Engineer: The nanobody covers a stretch of β-strands on a Planctomycetota ribosomal subunit interface protein, where hydrophobic side chains lie among charged ones.

The target is: MELHIQTRRVNLDEATRELVERRFMFALDQFDGFVMNVDVILEDVNGPRGGVDKHCRVLASLRGGKYVKIEDQDADLISVVNRAADRLSQVVARELDRKRDKKGAHSSGSFAEEQQPE

The starting binder is: QVQLQESGGGLVQAGGSLRLSCAASERISSDYSVGWFRQGPGKEREFAAAILWSDGSTYYADSVKGRFTISRDNDKNTVYLQMNSLKPDDTAVYYCAALDFPSPPFLAVSSLYDYWGQGTQVTVSS

A model of the two together, with the target as the first chain:
Amino acid sequence: MELHIQTRRVNLDEATRELVERRFMFALDQFDGFVMNVDVILEDVNGPRGGVDKHCRVLASLRGGKYVKIEDQDADLISVVNRAADRLSQVVARELDRKRDKKGAHSSGSFAEEQQPE
Amino acid sequence: QVQLQESGGGLVQAGGSLRLSCAASERISSDYSVGWFRQGPGKEREFAAAILWSDGSTYYADSVKGRFTISRDNDKNTVYLQMNSLKPDDTAVYYCAALDFPSPPFLAVSSLYDYWGQGTQVTVSS
Repeated sequence: MELHIQTRRVNLDEATRELVERRFMFALDQFDGFVMNVDVILEDVNGPRGGVDKHCRVLASLRGGKYVKIEDQDADLISVVNRAADRLSQVVARELDRKRDKKGAHSSGSFAEEQQPE
Repeated sequence: QVQLQESGGGLVQAGGSLRLSCAASERISSDYSVGWFRQGPGKEREFAAAILWSDGSTYYADSVKGRFTISRDNDKNTVYLQMNSLKPDDTAVYYCAALDFPSPPFLAVSSLYDYWGQGTQVTVSS
């Protein structure tokens, strides 16, 4: 799995960058090679204006040609990262379960995780 | 928010050339990639070419490789698609699109692109 973290108008010191990397690696560890590429973009949309202004976007590629997009916002950077990582893990878990159940197509009864409205 | 406007479409004979332009409403940062997608009659939208704004790297679908060239003009905030040796199968509506990630594995995936132009028709007659 390749993980790339990009930032726009957000200062990540080395410790915070390592925290973000570990959080996504930990969220995806259980999927053992099912997740191929992960791009994480962190940005401060409003900058000094304040408000709900930390944006996290995650793009992931899965084996079998599927793609996942998660977008989330929060006033707190770590909160948005944790929620995005959890949401990504849930979507990937459902996609892995769907792949295991392909003959039964609807045995898990799930669709891909819904993006939070923002 | 980036707004994109395509231009340069039209009717051209097979073997001919055409240059498409995609103008962005605001300066494109080093984090964007710009791509061209096309949709022929009764077909799904397909990737044609992309350019990574950060280093100018270019990527092409096999169907256009060697015939199409994507390029950019940073000062004009514009991306070009030079199309040579055009074939009737190149007939399509051509869309430019922008994606806020520089990573190559995602550049050909239309469902991931955030900003889209309105499209410009290219018709190649035999």

Analyst: Every structure and binding effect here is computed rather than measured. Numbering runs sequentially along each chain, with no antibody scheme.

Engineer: The first round is Y32→H + L99→P + F101→Y. In the binder's CDR1, Y32 has no steady contact; in CDR3, L99 grazes target R57 and F101 rests on target I41. Would binding suffer?

Analyst: Yes, it is predicted to suffer badly, and no credible pose emerges. Proline may distort CDR3, but the edits can't be separated. The start remains the parent, the design we build on.

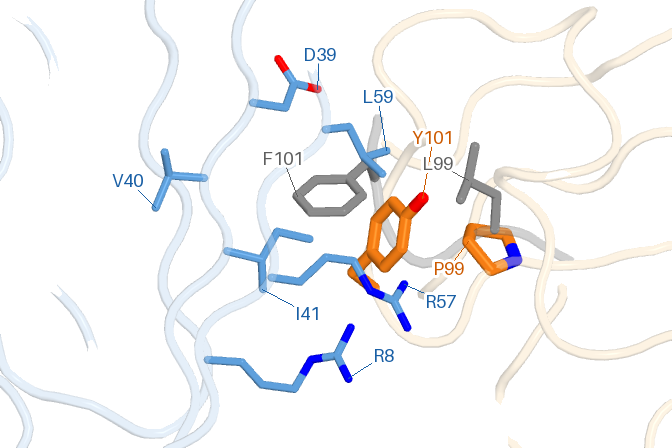
F101→Y and L99→P overlaid on the parent's pose near target I41 and R57, with old side chains gray, new ones orange and target residues blue. These views use one predicted model apiece and draw its polar contacts as dashes; only those that persist from model to model count as bonds in the text.

Engineer: CDR3's F106 lies against target N37, D39, L59, A60, S61 and Y67. Does F106→P tighten or loosen binding?

Analyst: It loosens it greatly in the prediction, leaving no reliable pose. Proline probably can't fill the aromatic ring's space, and it constrains the backbone.

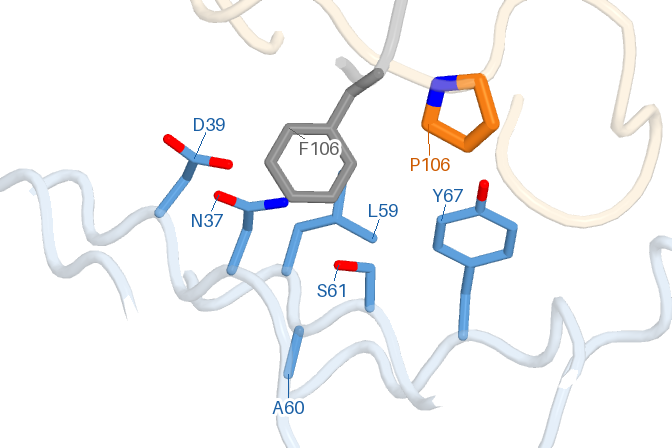
F106→P beside target N37, L59 and Y67.

Engineer: Should I prioritize S30→E + S57→K + F101→P? The serines, in CDR1 and CDR2, lack steady contacts, while F101 touches target I41.

Analyst: Yes, predicted binding rises, and this becomes the parent. P101 touches target R8 and I41 and makes a backbone hydrogen bond to target R57. Binder S29 and D31 gain hydrogen bonds to R8, and binder P102 to target Q6, though D31 loses its R8 salt bridge. Binder E30 and K57 don't engage, so proline reshaping the loop is a plausible but unisolated cause.

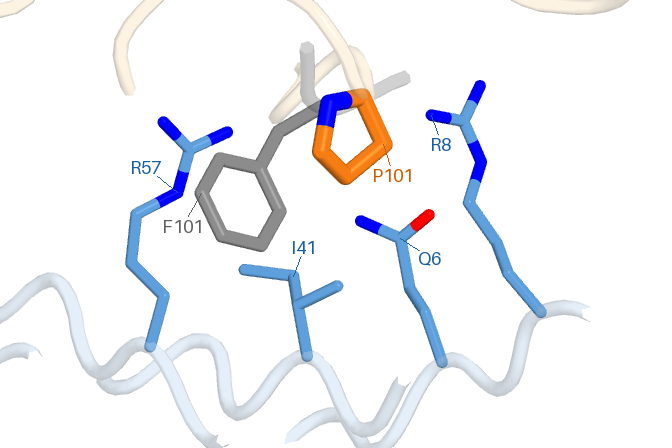
F101→P near target Q6, R8, I41 and R57, with the old binder overlaid on the new pose.

Engineer: F106→Y adds a hydroxyl to the ring lying on target L59 and Y67. What affinity change is expected?

Analyst: A decrease. Tyrosine keeps much of the packing and hydrogen-bonds to target D39 and the backbone of N37 and L59. Those bonds may not repay the cost of stripping water from the hydroxyl.

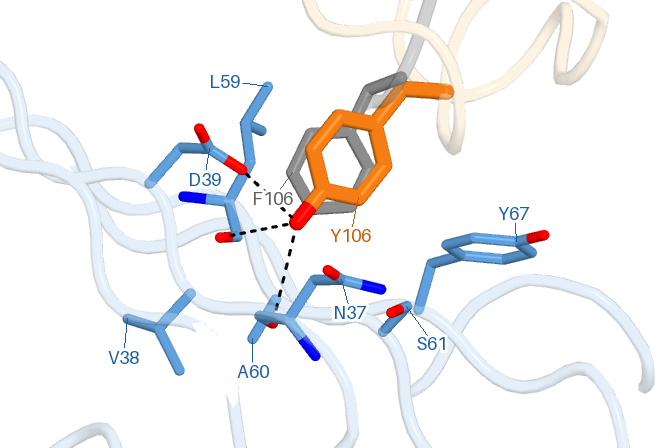
F106→Y among target N37, D39, L59 and Y67.

Engineer: CDR3's L112 also leans on target L59 and Y67. Would L112→K lose grip?

Analyst: Yes, the modelled grip loosens sharply, with no dependable pose. A charge probably suits this hydrophobic patch poorly.

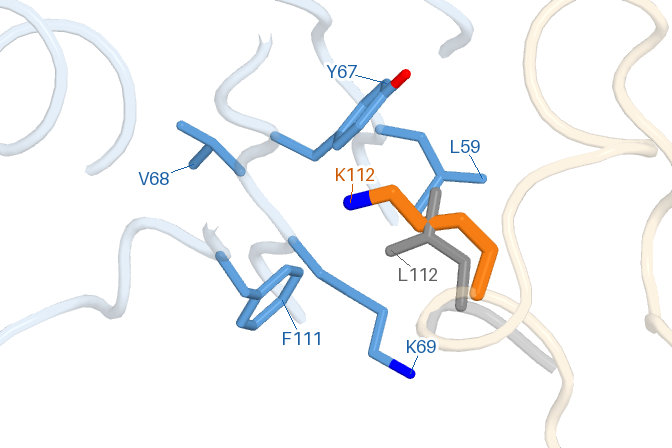
L112→K overlaid on the parent's pose near target L59, Y67 and K69.

Engineer: Would P105→T + V109→A + S111→P, all in CDR3, count as affinity-maturing? P105 touches target N37, V109 touches target Y67, and S111 brushes the target's F111.

Analyst: Yes, computed affinity improves, giving a new parent. T105 and A109 keep those partners, P111 joins in against Y67, and binder D31 forms salt bridges with target R8 and R9. Extra packing or a stiffer loop may help, but no single edit can take credit.

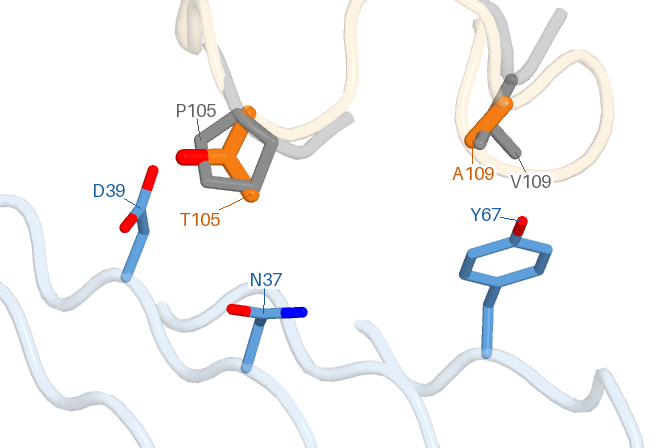
P105→T and V109→A beside target N37, D39 and Y67.

Engineer: Binder L99 now only skims target K69. Would binding suffer with L99→S?

Analyst: Yes, severely, by the prediction. S99 grazes target R57, and binder D114 even gains a salt bridge to that arginine, so the contacts don't explain the loss. Perhaps leucine supports the loop's shape.

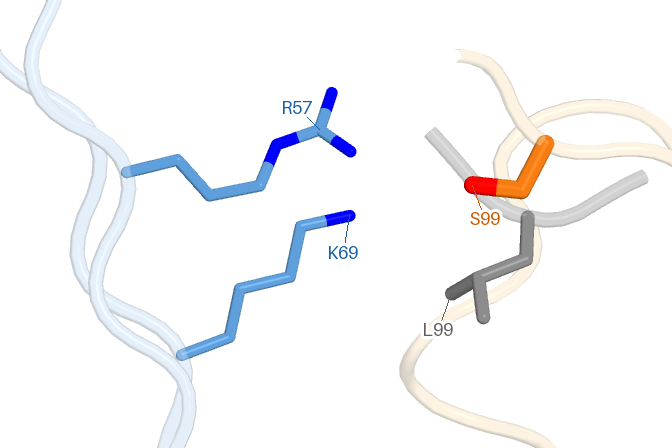
L99→S near target R57 and K69.

Engineer: Binder P111 sits against target Y67. With P111→Y, is binding tighter or looser?

Analyst: Much looser, as modelled, with no trustworthy pose. Tyrosine may be too bulky here, since serine and proline both fit.

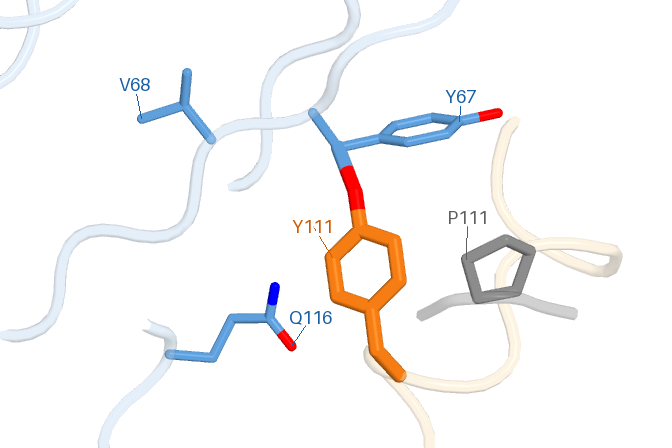
P111→Y near target Y67, V68 and Q116.

Engineer: Should I prioritize Y32→F + F106→L + D114→G? Y32 has no steady partner, F106 covers the patch around target L59, and CDR3's D114 forms a salt bridge with target K69.

Analyst: No, predicted binding falls steeply and the pose is unresolved. Losing the ring or the salt bridge could each contribute.

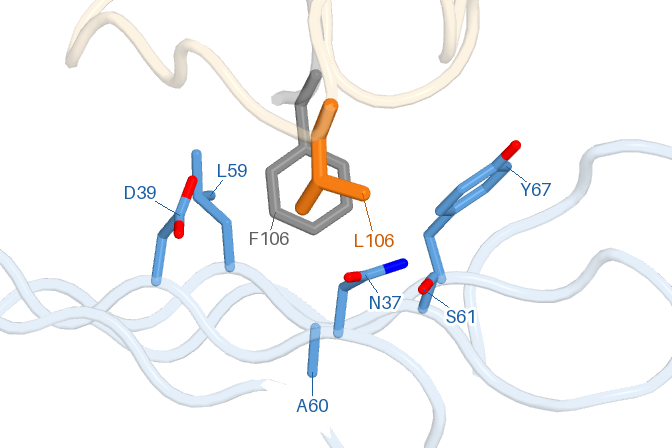
F106→L among target N37, L59 and Y67.

Engineer: What affinity change is expected for F106→D, replacing the ring that spans target D39, L59 and Y67?

Analyst: A large decrease, without a convincing pose. Aspartate likely forfeits the packing and brings a negative charge close to D39.

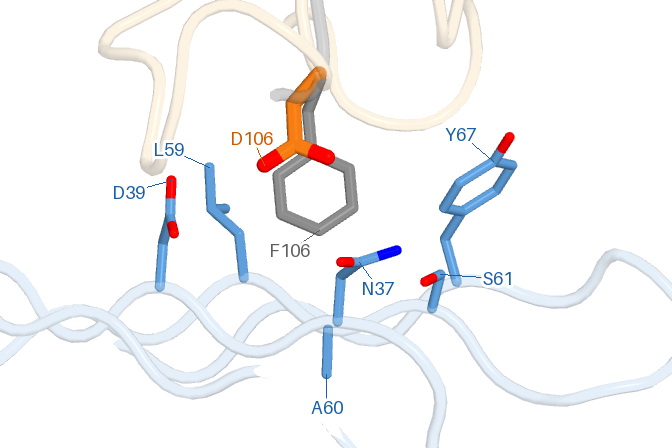
F106→D overlaid on the parent's pose near target D39, L59 and Y67.

Engineer: Would E30→Y + Y32→F + L112→D lose grip? E30 brushes target R8 and R9, Y32 has no lasting contact, and L112 rests on target L59 and Y67.

Analyst: Yes, the computed grip is far weaker, and no clear pose forms. Charging position 112 is a suspect, given the lysine result, though the other edits may matter.

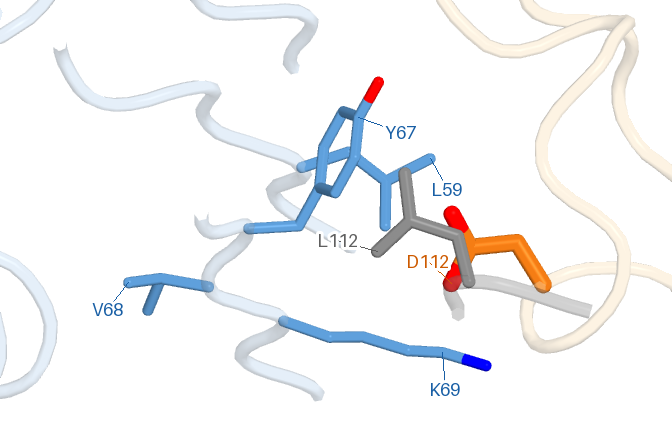
L112→D beside target L59, Y67 and K69.

Engineer: Is P101→Q + F106→M + L112→I affinity-maturing? P101 lies on target I41, R57 and L59, while F106 and L112 share target L59 and Y67.

Analyst: No, predicted affinity erodes heavily, with no reliable placement. Methionine and isoleucine are still hydrophobic, so shape may matter, or the lost proline may be responsible.

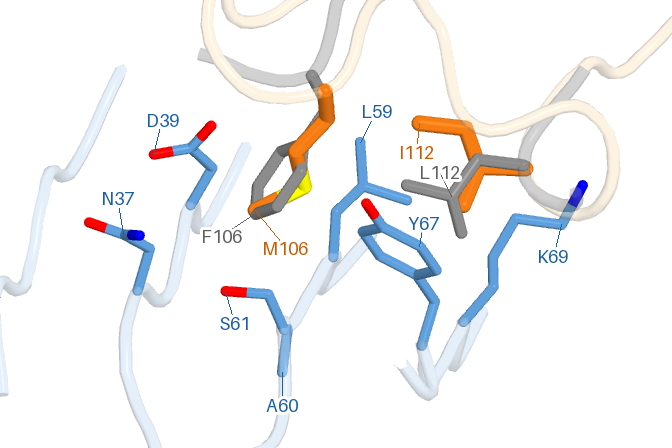
F106→M and L112→I around target L59 and Y67.

Engineer: Binder D31 forms salt bridges with target R8 and R9 but sits near the like-charged target E43. Would binding suffer with D31→R?

Analyst: No, it is predicted to hold about steady, and the parent stays. R31 merely grazes R8. Those bridges may be worth little, or relief from E43 may offset their loss.

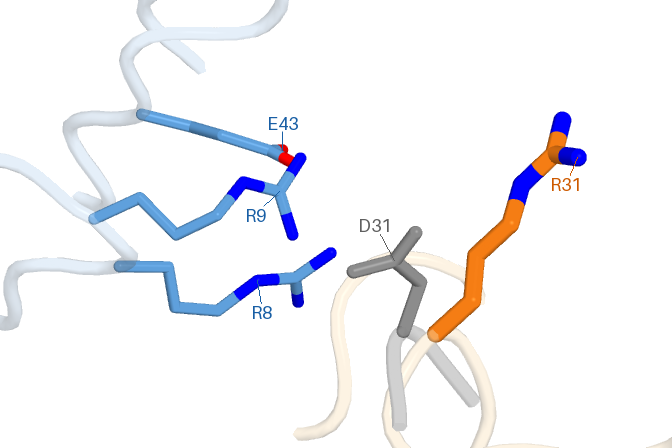
D31→R near target R8, R9 and E43.

Engineer: Binder E30 makes only glancing contact with target R8 and R9. Does E30→S, restoring the original serine, tighten or loosen binding?

Analyst: It tightens it greatly in the prediction, making this the parent. S30 has no steady contact, while binder D114 gains a salt bridge to target R57. That bridge also appears with L99→S, so the contacts don't readily explain the gain.

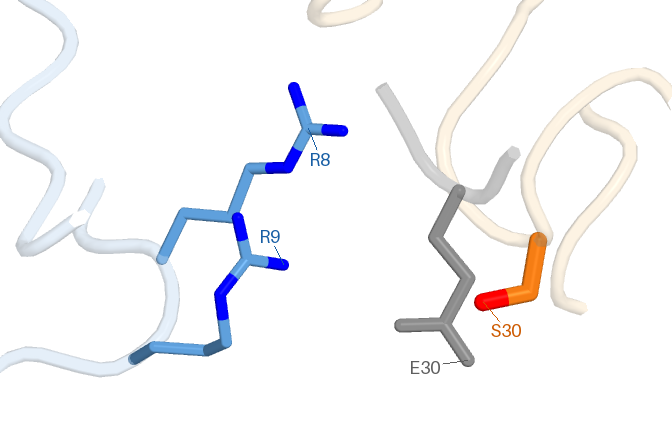
E30→S near target R8 and R9.

Engineer: CDR3's S103 hydrogen-bonds to target D39. Should I prioritize S103→I?

Analyst: No, computed binding drops sharply. Isoleucine contacts target D39, I41 and L59, but the hydrogen bond goes. Binder L112 leaves L59, and the salt bridge to target R57 shifts from binder D114 to D100. Covering D39 without a polar partner probably costs more than the packing earns.

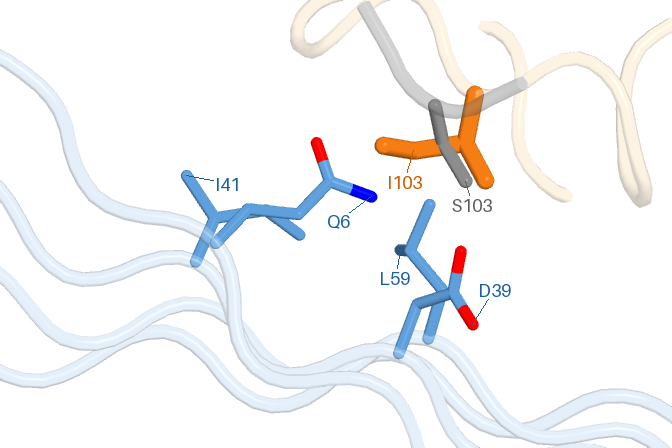
S103→I among target D39, I41 and L59.

Engineer: Which design is best overall?

Analyst: The one carrying S57→K + F101→P + P105→T + V109→A + S111→P, with serine back at 30. It is predicted to bind far better than the start, and its interface is modelled with confidence.

Its sequence is: QVQLQESGGGLVQAGGSLRLSCAASERISSDYSVGWFRQGPGKEREFAAAILWSDGKTYYADSVKGRFTISRDNDKNTVYLQMNSLKPDDTAVYYCAALDPPSPTFLAASPLYDYWGQGTQVTVSS

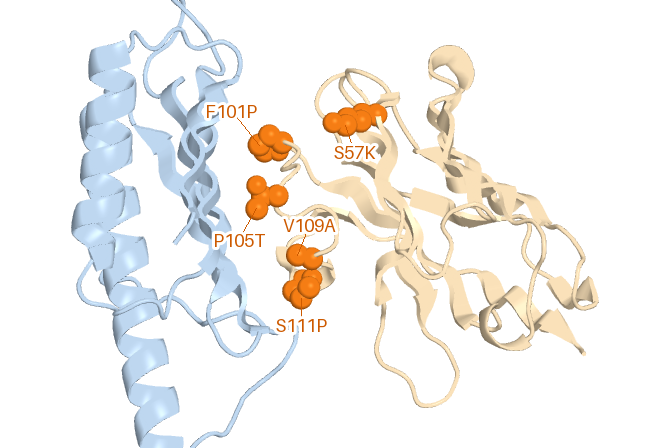
The final complex, with the target pale blue, the binder pale orange and side chains that differ from the start as orange spheres.

Engineer: So what does this target want from a binder?

Analyst: The predictions favor an interface carried by CDR3, with phenylalanine at 106 and leucine at 112 over target L59 and Y67, and a small hydrogen-bond donor at 103 facing target D39. They also favor leucine at 99 and serine over glutamate at 30, despite little direct contact. Binder P101, T105, A109 and P111 line the interface, though their gains come only in combinations. Binder D100 pairs with target R8, and binder D114 with target R57 and K69, but neither acid is tested alone.

The predictions disfavor charge at 106 or 112, proline or even an added hydroxyl at 106, and bulky side chains at 103 or 111.